Designing an antibody Fv against a Streptomycetaceae PIN domain

The starting design is an antibody Fv modelled against a PIN domain-containing protein from Streptomycetaceae, with VH on a hydrophobic patch and VL across neighbouring loops. Nothing here is measured in a lab: structures and outcomes alike are computed.

Target: MIILDTSAVTALASGHKALNALAVNVTASGDRLLVPALCLAQAEADHSGASRAVLGYPCTEVEPLGQIDAPAVGTMFRDGYGGIDTCHALYTALRRTGTGGMPILLTDDENRYPPGILAIGIDTPGMLGFH

Starting design: VH: QVQLQQSGAELVKPGASVKLSCKASGYLSITDSFYWVKQRPGQGLEWIGEIILFGDIINFNEKFKSKATLTVDKSSSTAYMQLSSLTSEDSAVYYCTRSNDRIYWGQGTLVTVSA VL: DIQMTQSPASLSVSVGETVTITCRASENILIFLAWYQQKQGKSPQLLVYAASNLADGVPSRFSGSGSGTQYSLKINSLQSEDFGSYYCQHKDYKSSTFGGGTKLEIK

In silico complex, binder last:
Amino acid sequence: MIILDTSAVTALASGHKALNALAVNVTASGDRLLVPALCLAQAEADHSGASRAVLGYPCTEVEPLGQIDAPAVGTMFRDGYGGIDTCHALYTALRRTGTGGMPILLTDDENRYPPGILAIGIDTPGMLGFH
Amino acid sequence: QVQLQQSGAELVKPGASVKLSCKASGYLSITDSFYWVKQRPGQGLEWIGEIILFGDIINFNEKFKSKATLTVDKSSSTAYMQLSSLTSEDSAVYYCTRSNDRIYWGQGTLVTVSA
Amino acid sequence: DIQMTQSPASLSVSVGETVTITCRASENILIFLAWYQQKQGKSPQLLVYAASNLADGVPSRFSGSGSGTQYSLKINSLQSEDFGSYYCQHKDYKSSTFGGGTKLEIK
Repeated sequence: MIILDTSAVTALASGHKALNALAVNVTASGDRLLVPALCLAQAEADHSGASRAVLGYPCTEVEPLGQIDAPAVGTMFRDGYGGIDTCHALYTALRRTGTGGMPILLTDDENRYPPGILAIGIDTPGMLGFH
Repeated sequence: QVQLQQSGAELVKPGASVKLSCKASGYLSITDSFYWVKQRPGQGLEWIGEIILFGDIINFNEKFKSKATLTVDKSSSTAYMQLSSLTSEDSAVYYCTRSNDRIYWGQGTLVTVSA
Repeated sequence: DIQMTQSPASLSVSVGETVTITCRASENILIFLAWYQQKQGKSPQLLVYAASNLADGVPSRFSGSGSGTQYSLKINSLQSEDFGSYYCQHKDYKSSTFGGGTKLEIK
């Protein structure tokens, strides 16, 4: 499964070609694009209609911020892991780590996340299958 | 059902190269990755390196960076590892893994380097 | 490079006993630790992932714990099928290191 941070959500909502192609590919393979709730909220705050545009893709799923998750994300924010939306994306990557490893996290800036997180830039040439 | 099928045992001479294969069942997706593990007789496990299909990212254990070459043929769902300039130290069982939402291990391939 | 120090190297125990195998990482590895069992002549089998989660089909007598640099695999009420070798593994997206292994022998 693949996580979209605020920057990736915004880019997909704005018609980013590589992310649109990815969304088609992910739908065909049955995988999912996870959108952390705080990343979706921030993207909508930044660009009216971004949430409707992104959630229109069949493969998108919102990662909620529930009773256990909210305090954990708040602690990460207090500890300086980035904006609270970035913290929700990072928390989601850690929580969703399974037997196959951690999810891929898509962002416009890989350096936003700690070393060891599989953060991939959305504009990195060839990274999303573009040539 | 066999999820990964590795190629058969290899008997090779020092200085030669060998190419091992690891065929996955089904189609690969961009969320798949493959990594390889070496195990000498009676010894522990050594991680060799990985190819992540998302972006075709290749990472190596520094020990193996000049020894091993990793590739994937997506059309045949097959990962390959080529070992070059073989010595007796390369005699081992080599495992491949495939990871997506789950990890799968191949059955291993025995490589014997003998003069 | 992250180093994994696994202990003990070998252990001889009786069926029904409880065993603990430990791994120490040279730096904080968060949740990125797995435990494997390997029977002679077989591929490694995943027991524990993300430090404490049991893989599907693994008996509840196995448990993983730890955080930071200290991790443990515990086997309660050892069964005859539990003998073999055990390995911890650190893996993030860039690299991986296995512990040196623990050979568990039935007394």

Numbering is sequential along each chain. Binder residues are marked VH or VL, and all others belong to the target. VH Phe54 sits among Ile2, Leu22, Ile104, Leu106, Ile120, Met127 and Leu128, while VH Thr31 hydrogen-bonds to Asp31. VL Phe32 rests on Leu94 and Met102, and VL Tyr93 on Ile117 and Leu118. Each mutant is made from, and compared with, the best design so far, the incumbent.

1. What do VH N100D and VL Y93R do to predicted affinity? They raise it, and both are kept. In CDR-L3, VL Arg93 retains the tyrosine's contact with Leu118 and adds hydrogen bonds to the backbone of Glu110, Tyr113, Pro114, Pro115 and Ile117. Arginine's many donors plausibly suit this loop's carbonyls. VH residue 100, in CDR-H3, only grazes Gly100 in either form, but the pairing leaves the credit unsettled.

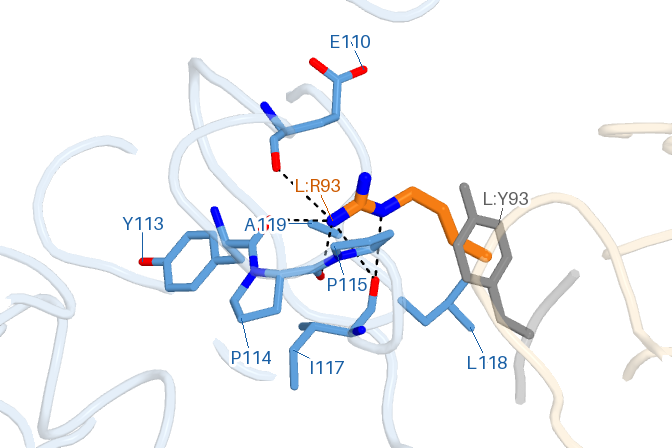
VL Y93R beside the target's Glu110, Tyr113, Pro114, Pro115 and Ile117 to Ala119, with the old side chain gray, the new one orange and the target blue. Here and below, any dashes link polar atoms that lie close in one sampled model; the text goes by what most predictions agree on, which may be fewer bonds.

2. Are VH L28Y and VL K91L a predicted gain, loss or wash? A large loss. In CDR-H1, VH Tyr28 gives up leucine's faint contact with Phe130 and finds no stable partner. In CDR-L3, VL Leu91 skims Met102 and Gly116 as lysine did. VL Arg93 loses its bond to Tyr113, but neither mutation can be singled out.

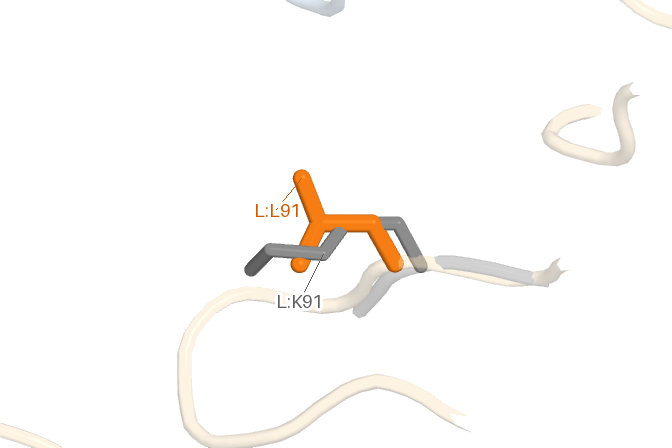
VL K91L, with no target residue near enough to draw.

3. Are VL Y49D and VL R93Y likely to improve, impair or maintain binding? They are predicted to impair it badly. The framework residue VL Tyr49 lies along Thr97, Gly98 and Thr99, whereas aspartate covers only Gly98 and bonds to the Thr99 backbone. VL Tyr93 packs against Gly116 to Leu118 without arginine's hydrogen bonds. Either sacrifice could matter.

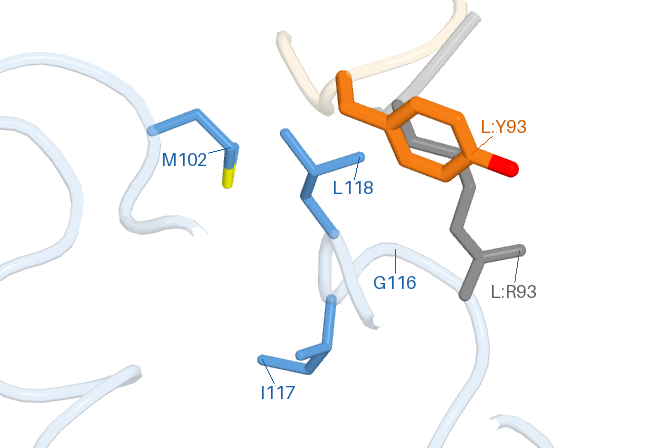
VL R93Y near Met102 and Gly116 to Leu118, with the old binder laid onto the new pose.

4. What would you expect from VL F32R? Stronger binding, by prediction, and this mutant becomes the incumbent. In CDR-L1, phenylalanine contacts Leu94, Met102, Gly116 and Ile117. Arginine lies against Leu94, Thr97 and Gly116 and hydrogen-bonds to the Gly116 backbone, so a long chain with a polar tip seems to fit better. VH Ser29 and VH Thr31 also gain bonds to Asp31.

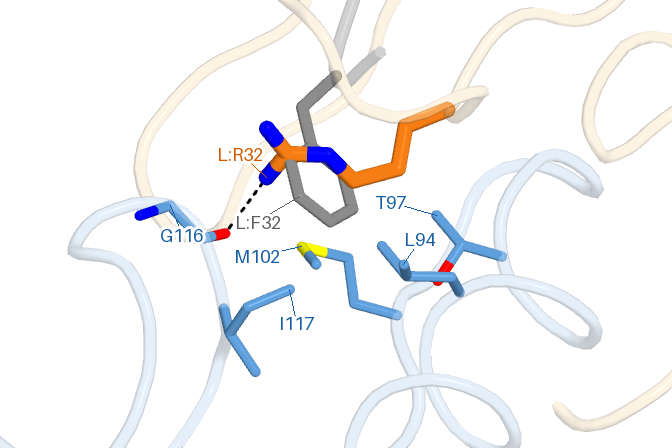
VL F32R among Leu94, Thr97, Met102, Gly116 and Ile117.

5. Would VH F54L strengthen the modelled grip? No, it weakens it. This CDR-H2 phenylalanine reaches Ile2, Leu22, Ile104, Leu106, Ile120 and Leu128. Leucine keeps only Ile104 of these, shifting toward Met127 and Phe130. It is still hydrophobic, but probably too small to fill the pocket.

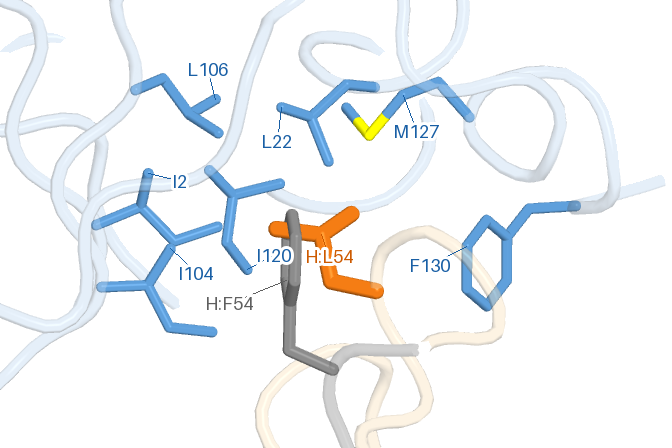
VH F54L with Ile2, Leu22, Ile104, Leu106, Ile120, Met127 and Phe130.

6. How does VH L28Q affect predicted binding? It impairs it. Leucine brushes Phe130, glutamine brushes Ser29 instead, and VH Thr31 loses its bond to Asp31. Such marginal contacts explain little, though leucine may help shape CDR-H1.

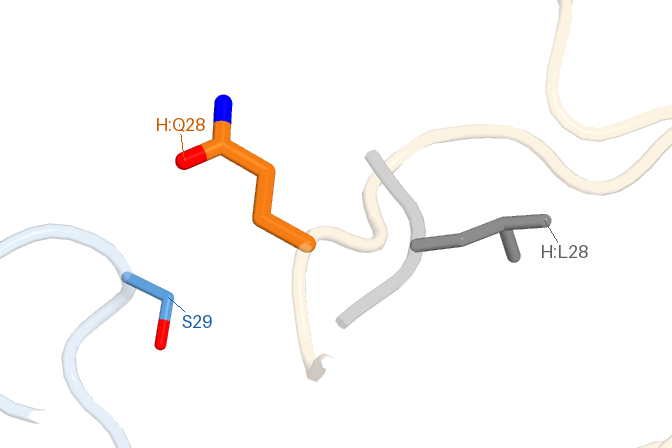
VH L28Q beside the target's Ser29.

7. What does VL K91L alone do to predicted affinity? It raises it, and the mutation is carried forward. Lysine leans on Met102, while leucine settles against Thr97 and Gly98, and VL Arg93 gains a salt bridge to Glu110. An uncharged side chain may be easier to bury here. This casts suspicion on VH L28Y in mutant 2, although that design also lacked VL Arg32.

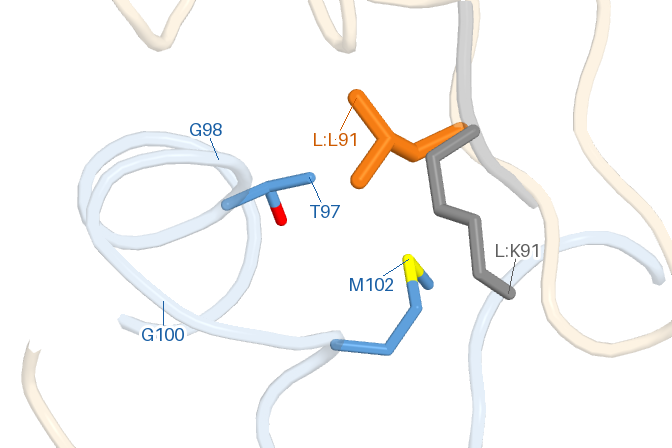
VL K91L with Thr97, Gly98, Gly100 and Met102.

8. Does VL L30N come out as a gain, a loss or a wash? A heavy predicted loss. In CDR-L1, leucine nestles against Tyr81, Leu94 and Pro114, but asparagine hardly reaches even Leu94. A short polar amide seems a poor match for this largely nonpolar patch.

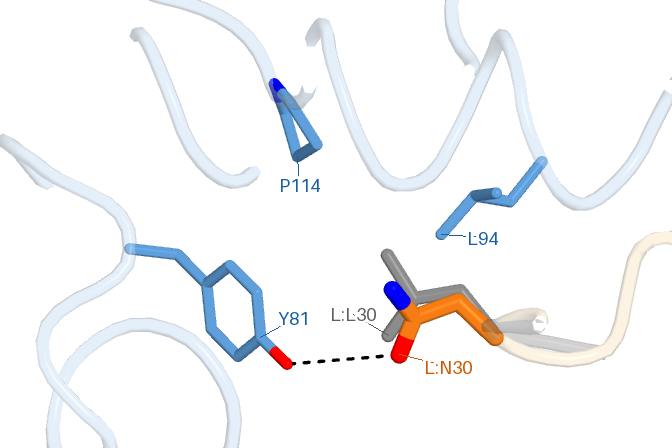
VL L30N facing Tyr81, Leu94 and Pro114.

9. Should VL L30I improve, impair or maintain binding? It is predicted to impair it severely. Isoleucine meets the same three residues as leucine, so local contacts don't explain the drop. VH Ser29 and VH Thr31 lose their bonds to Asp31, hinting that the different branching shifts the pose. Hydrophobicity alone appears insufficient.

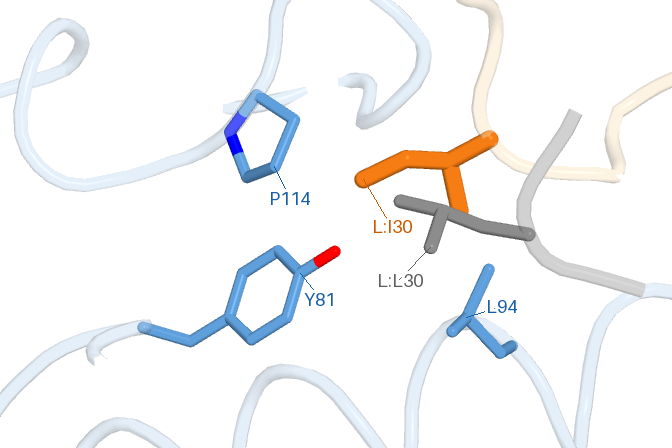
VL L30I facing Tyr81, Leu94 and Pro114.

10. What would you expect from VH D100A? Much weaker predicted binding. Aspartate only skirts Met1, Gly100 and Gly101, and alanine only Gly100, while VH Thr31 loses hold of Asp31. The direct contacts are too slight to account for this; the polar side chain may support the shape of CDR-H3.

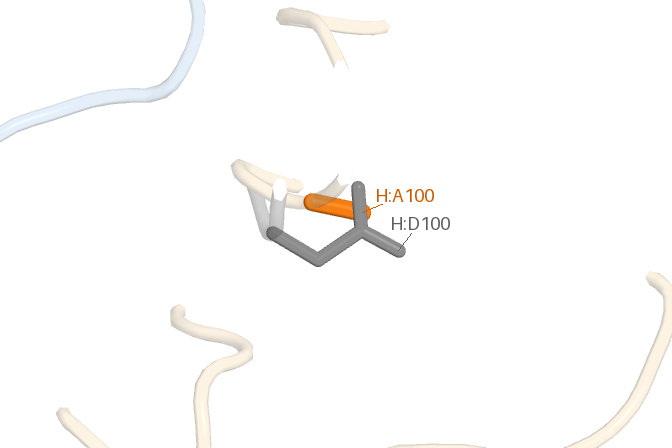
VH D100A, with no target residue within drawing range.

11. Would VH I30G with VH G55R tighten the modelled grip? No, it weakens it sharply. Glycine gives up VH Ile30's packing on Phe130. In CDR-H2, VH Gly55 grazes Met127, and arginine makes only glancing contacts around Ile120 and Thr124 to Gly129. VH Ile57 also leaves Met127. Lost packing or an ill-fitting arginine could be responsible.

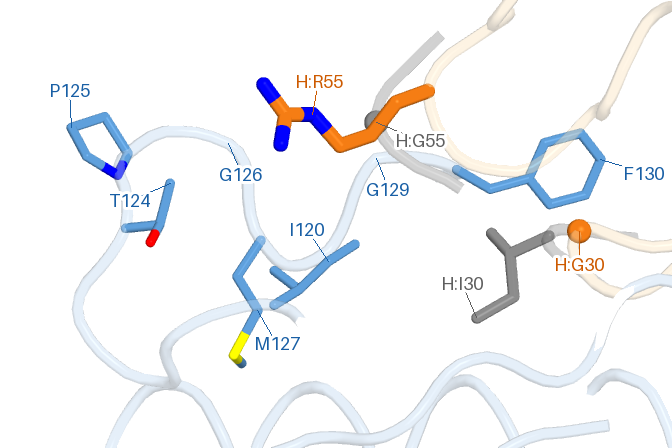
VH G55R and VH I30G near Ile120, Thr124 to Met127, Gly129 and Phe130.

12. How do VH D101E and VH I103T affect predicted binding? They leave it about unchanged, so the incumbent stays. In CDR-H3, VH Glu101 remains peripheral to Thr99 and Gly100, as aspartate is. VH Thr103 keeps isoleucine's backbone bond with Thr99 and adds another hydrogen bond there, without evident benefit.

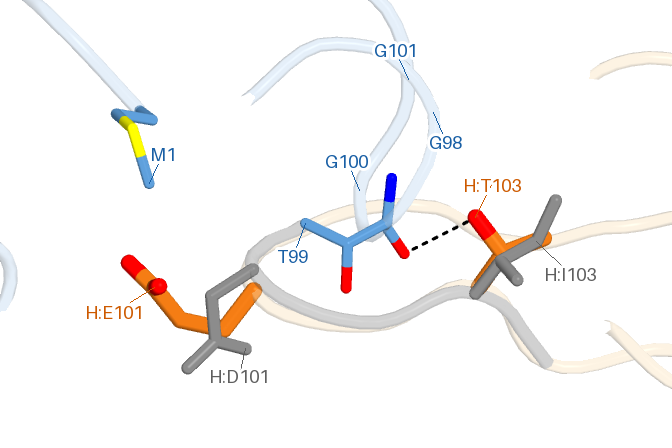
VH I103T and VH D101E near Met1 and Gly98 to Gly101.

13. What does VH D100N do to predicted affinity? Nothing meaningful, and aspartate is retained. Asparagine likewise just brushes Met1 and Gly100. Given alanine's result, a polar group of this size seems to matter more than charge. This reversal also suggests that VL Y93R drives the gain in mutant 1.

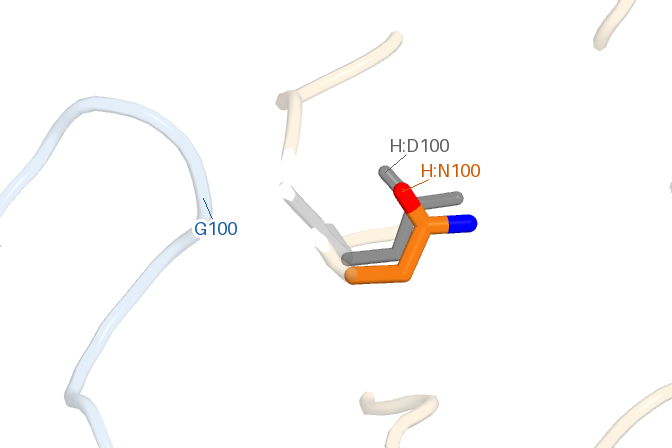
VH D100N beside the target's Gly100.

14. Do VH I57K and VH I103M make a gain, a loss or a wash? A large predicted loss. In CDR-H2, VH Lys57 trades isoleucine's packing on Met127 for contact with Ile120 and a salt bridge to Glu110. VH Met103 preserves the backbone bond with Thr99, and VH Phe54 loses Leu128. Blame can't be divided, but a new salt bridge is no guarantee of improvement.

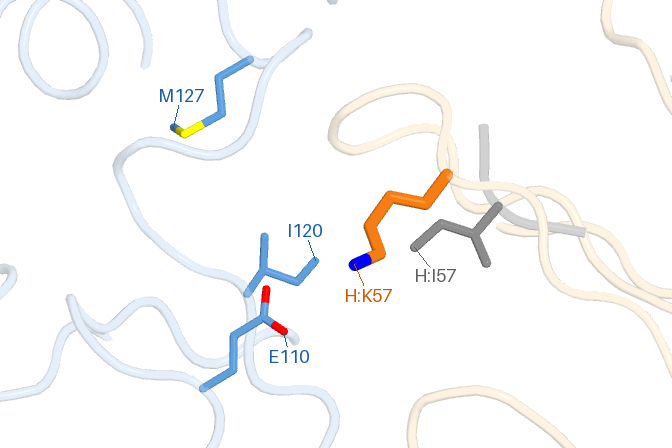
VH I57K with Glu110, Ile120 and Met127.

15. Is VL R32G likely to improve, impair or maintain binding? It is predicted to impair it greatly. Glycine has no lasting target contact, forfeiting arginine's packing on Leu94, Thr97 and Gly116 and its hydrogen bond. The VH bonds to Asp31 go too. Both reach and a polar tip appear useful here.

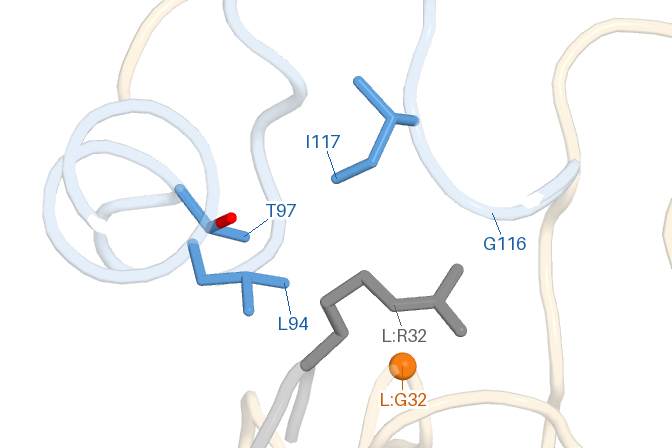
VL R32G with Leu94, Thr97, Gly116 and Ile117.

The best design is mutant 7, carrying VH N100D and VL F32R, K91L and Y93R. Its interface is confidently modelled, and it is predicted to bind far better than the start.

Final design: VH: QVQLQQSGAELVKPGASVKLSCKASGYLSITDSFYWVKQRPGQGLEWIGEIILFGDIINFNEKFKSKATLTVDKSSSTAYMQLSSLTSEDSAVYYCTRSDDRIYWGQGTLVTVSA VL: DIQMTQSPASLSVSVGETVTITCRASENILIRLAWYQQKQGKSPQLLVYAASNLADGVPSRFSGSGSGTQYSLKINSLQSEDFGSYYCQHLDRKSSTFGGGTKLEIK

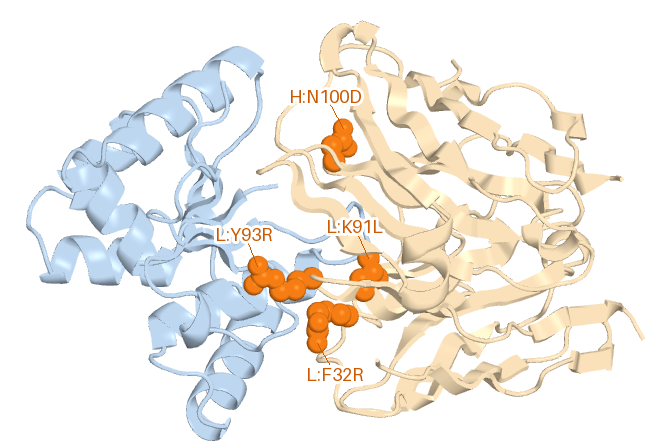
The final complex, with the target pale blue, the binder pale orange and side chains that differ from the start as orange spheres.

The predictions favor a large aromatic at VH 54 for the pocket around Ile104, and leucine specifically at VL 30 against Tyr81, Leu94 and Pro114. They favor arginines at VL 32 and VL 93, bonding to the backbone around Gly116, with the latter also pairing with Glu110. VL 91 prefers leucine to lysine beside Thr97 and Gly98, and VH 100 takes aspartate or asparagine.

They argue against shrinking VH Phe54, VL Arg32 or VH Asp100, and against replacing VH Leu28 or VL Leu30. VH Ile30, VH Gly55, VH Ile57 and VL Tyr49 are also safest left alone, though the evidence there comes only from paired mutations.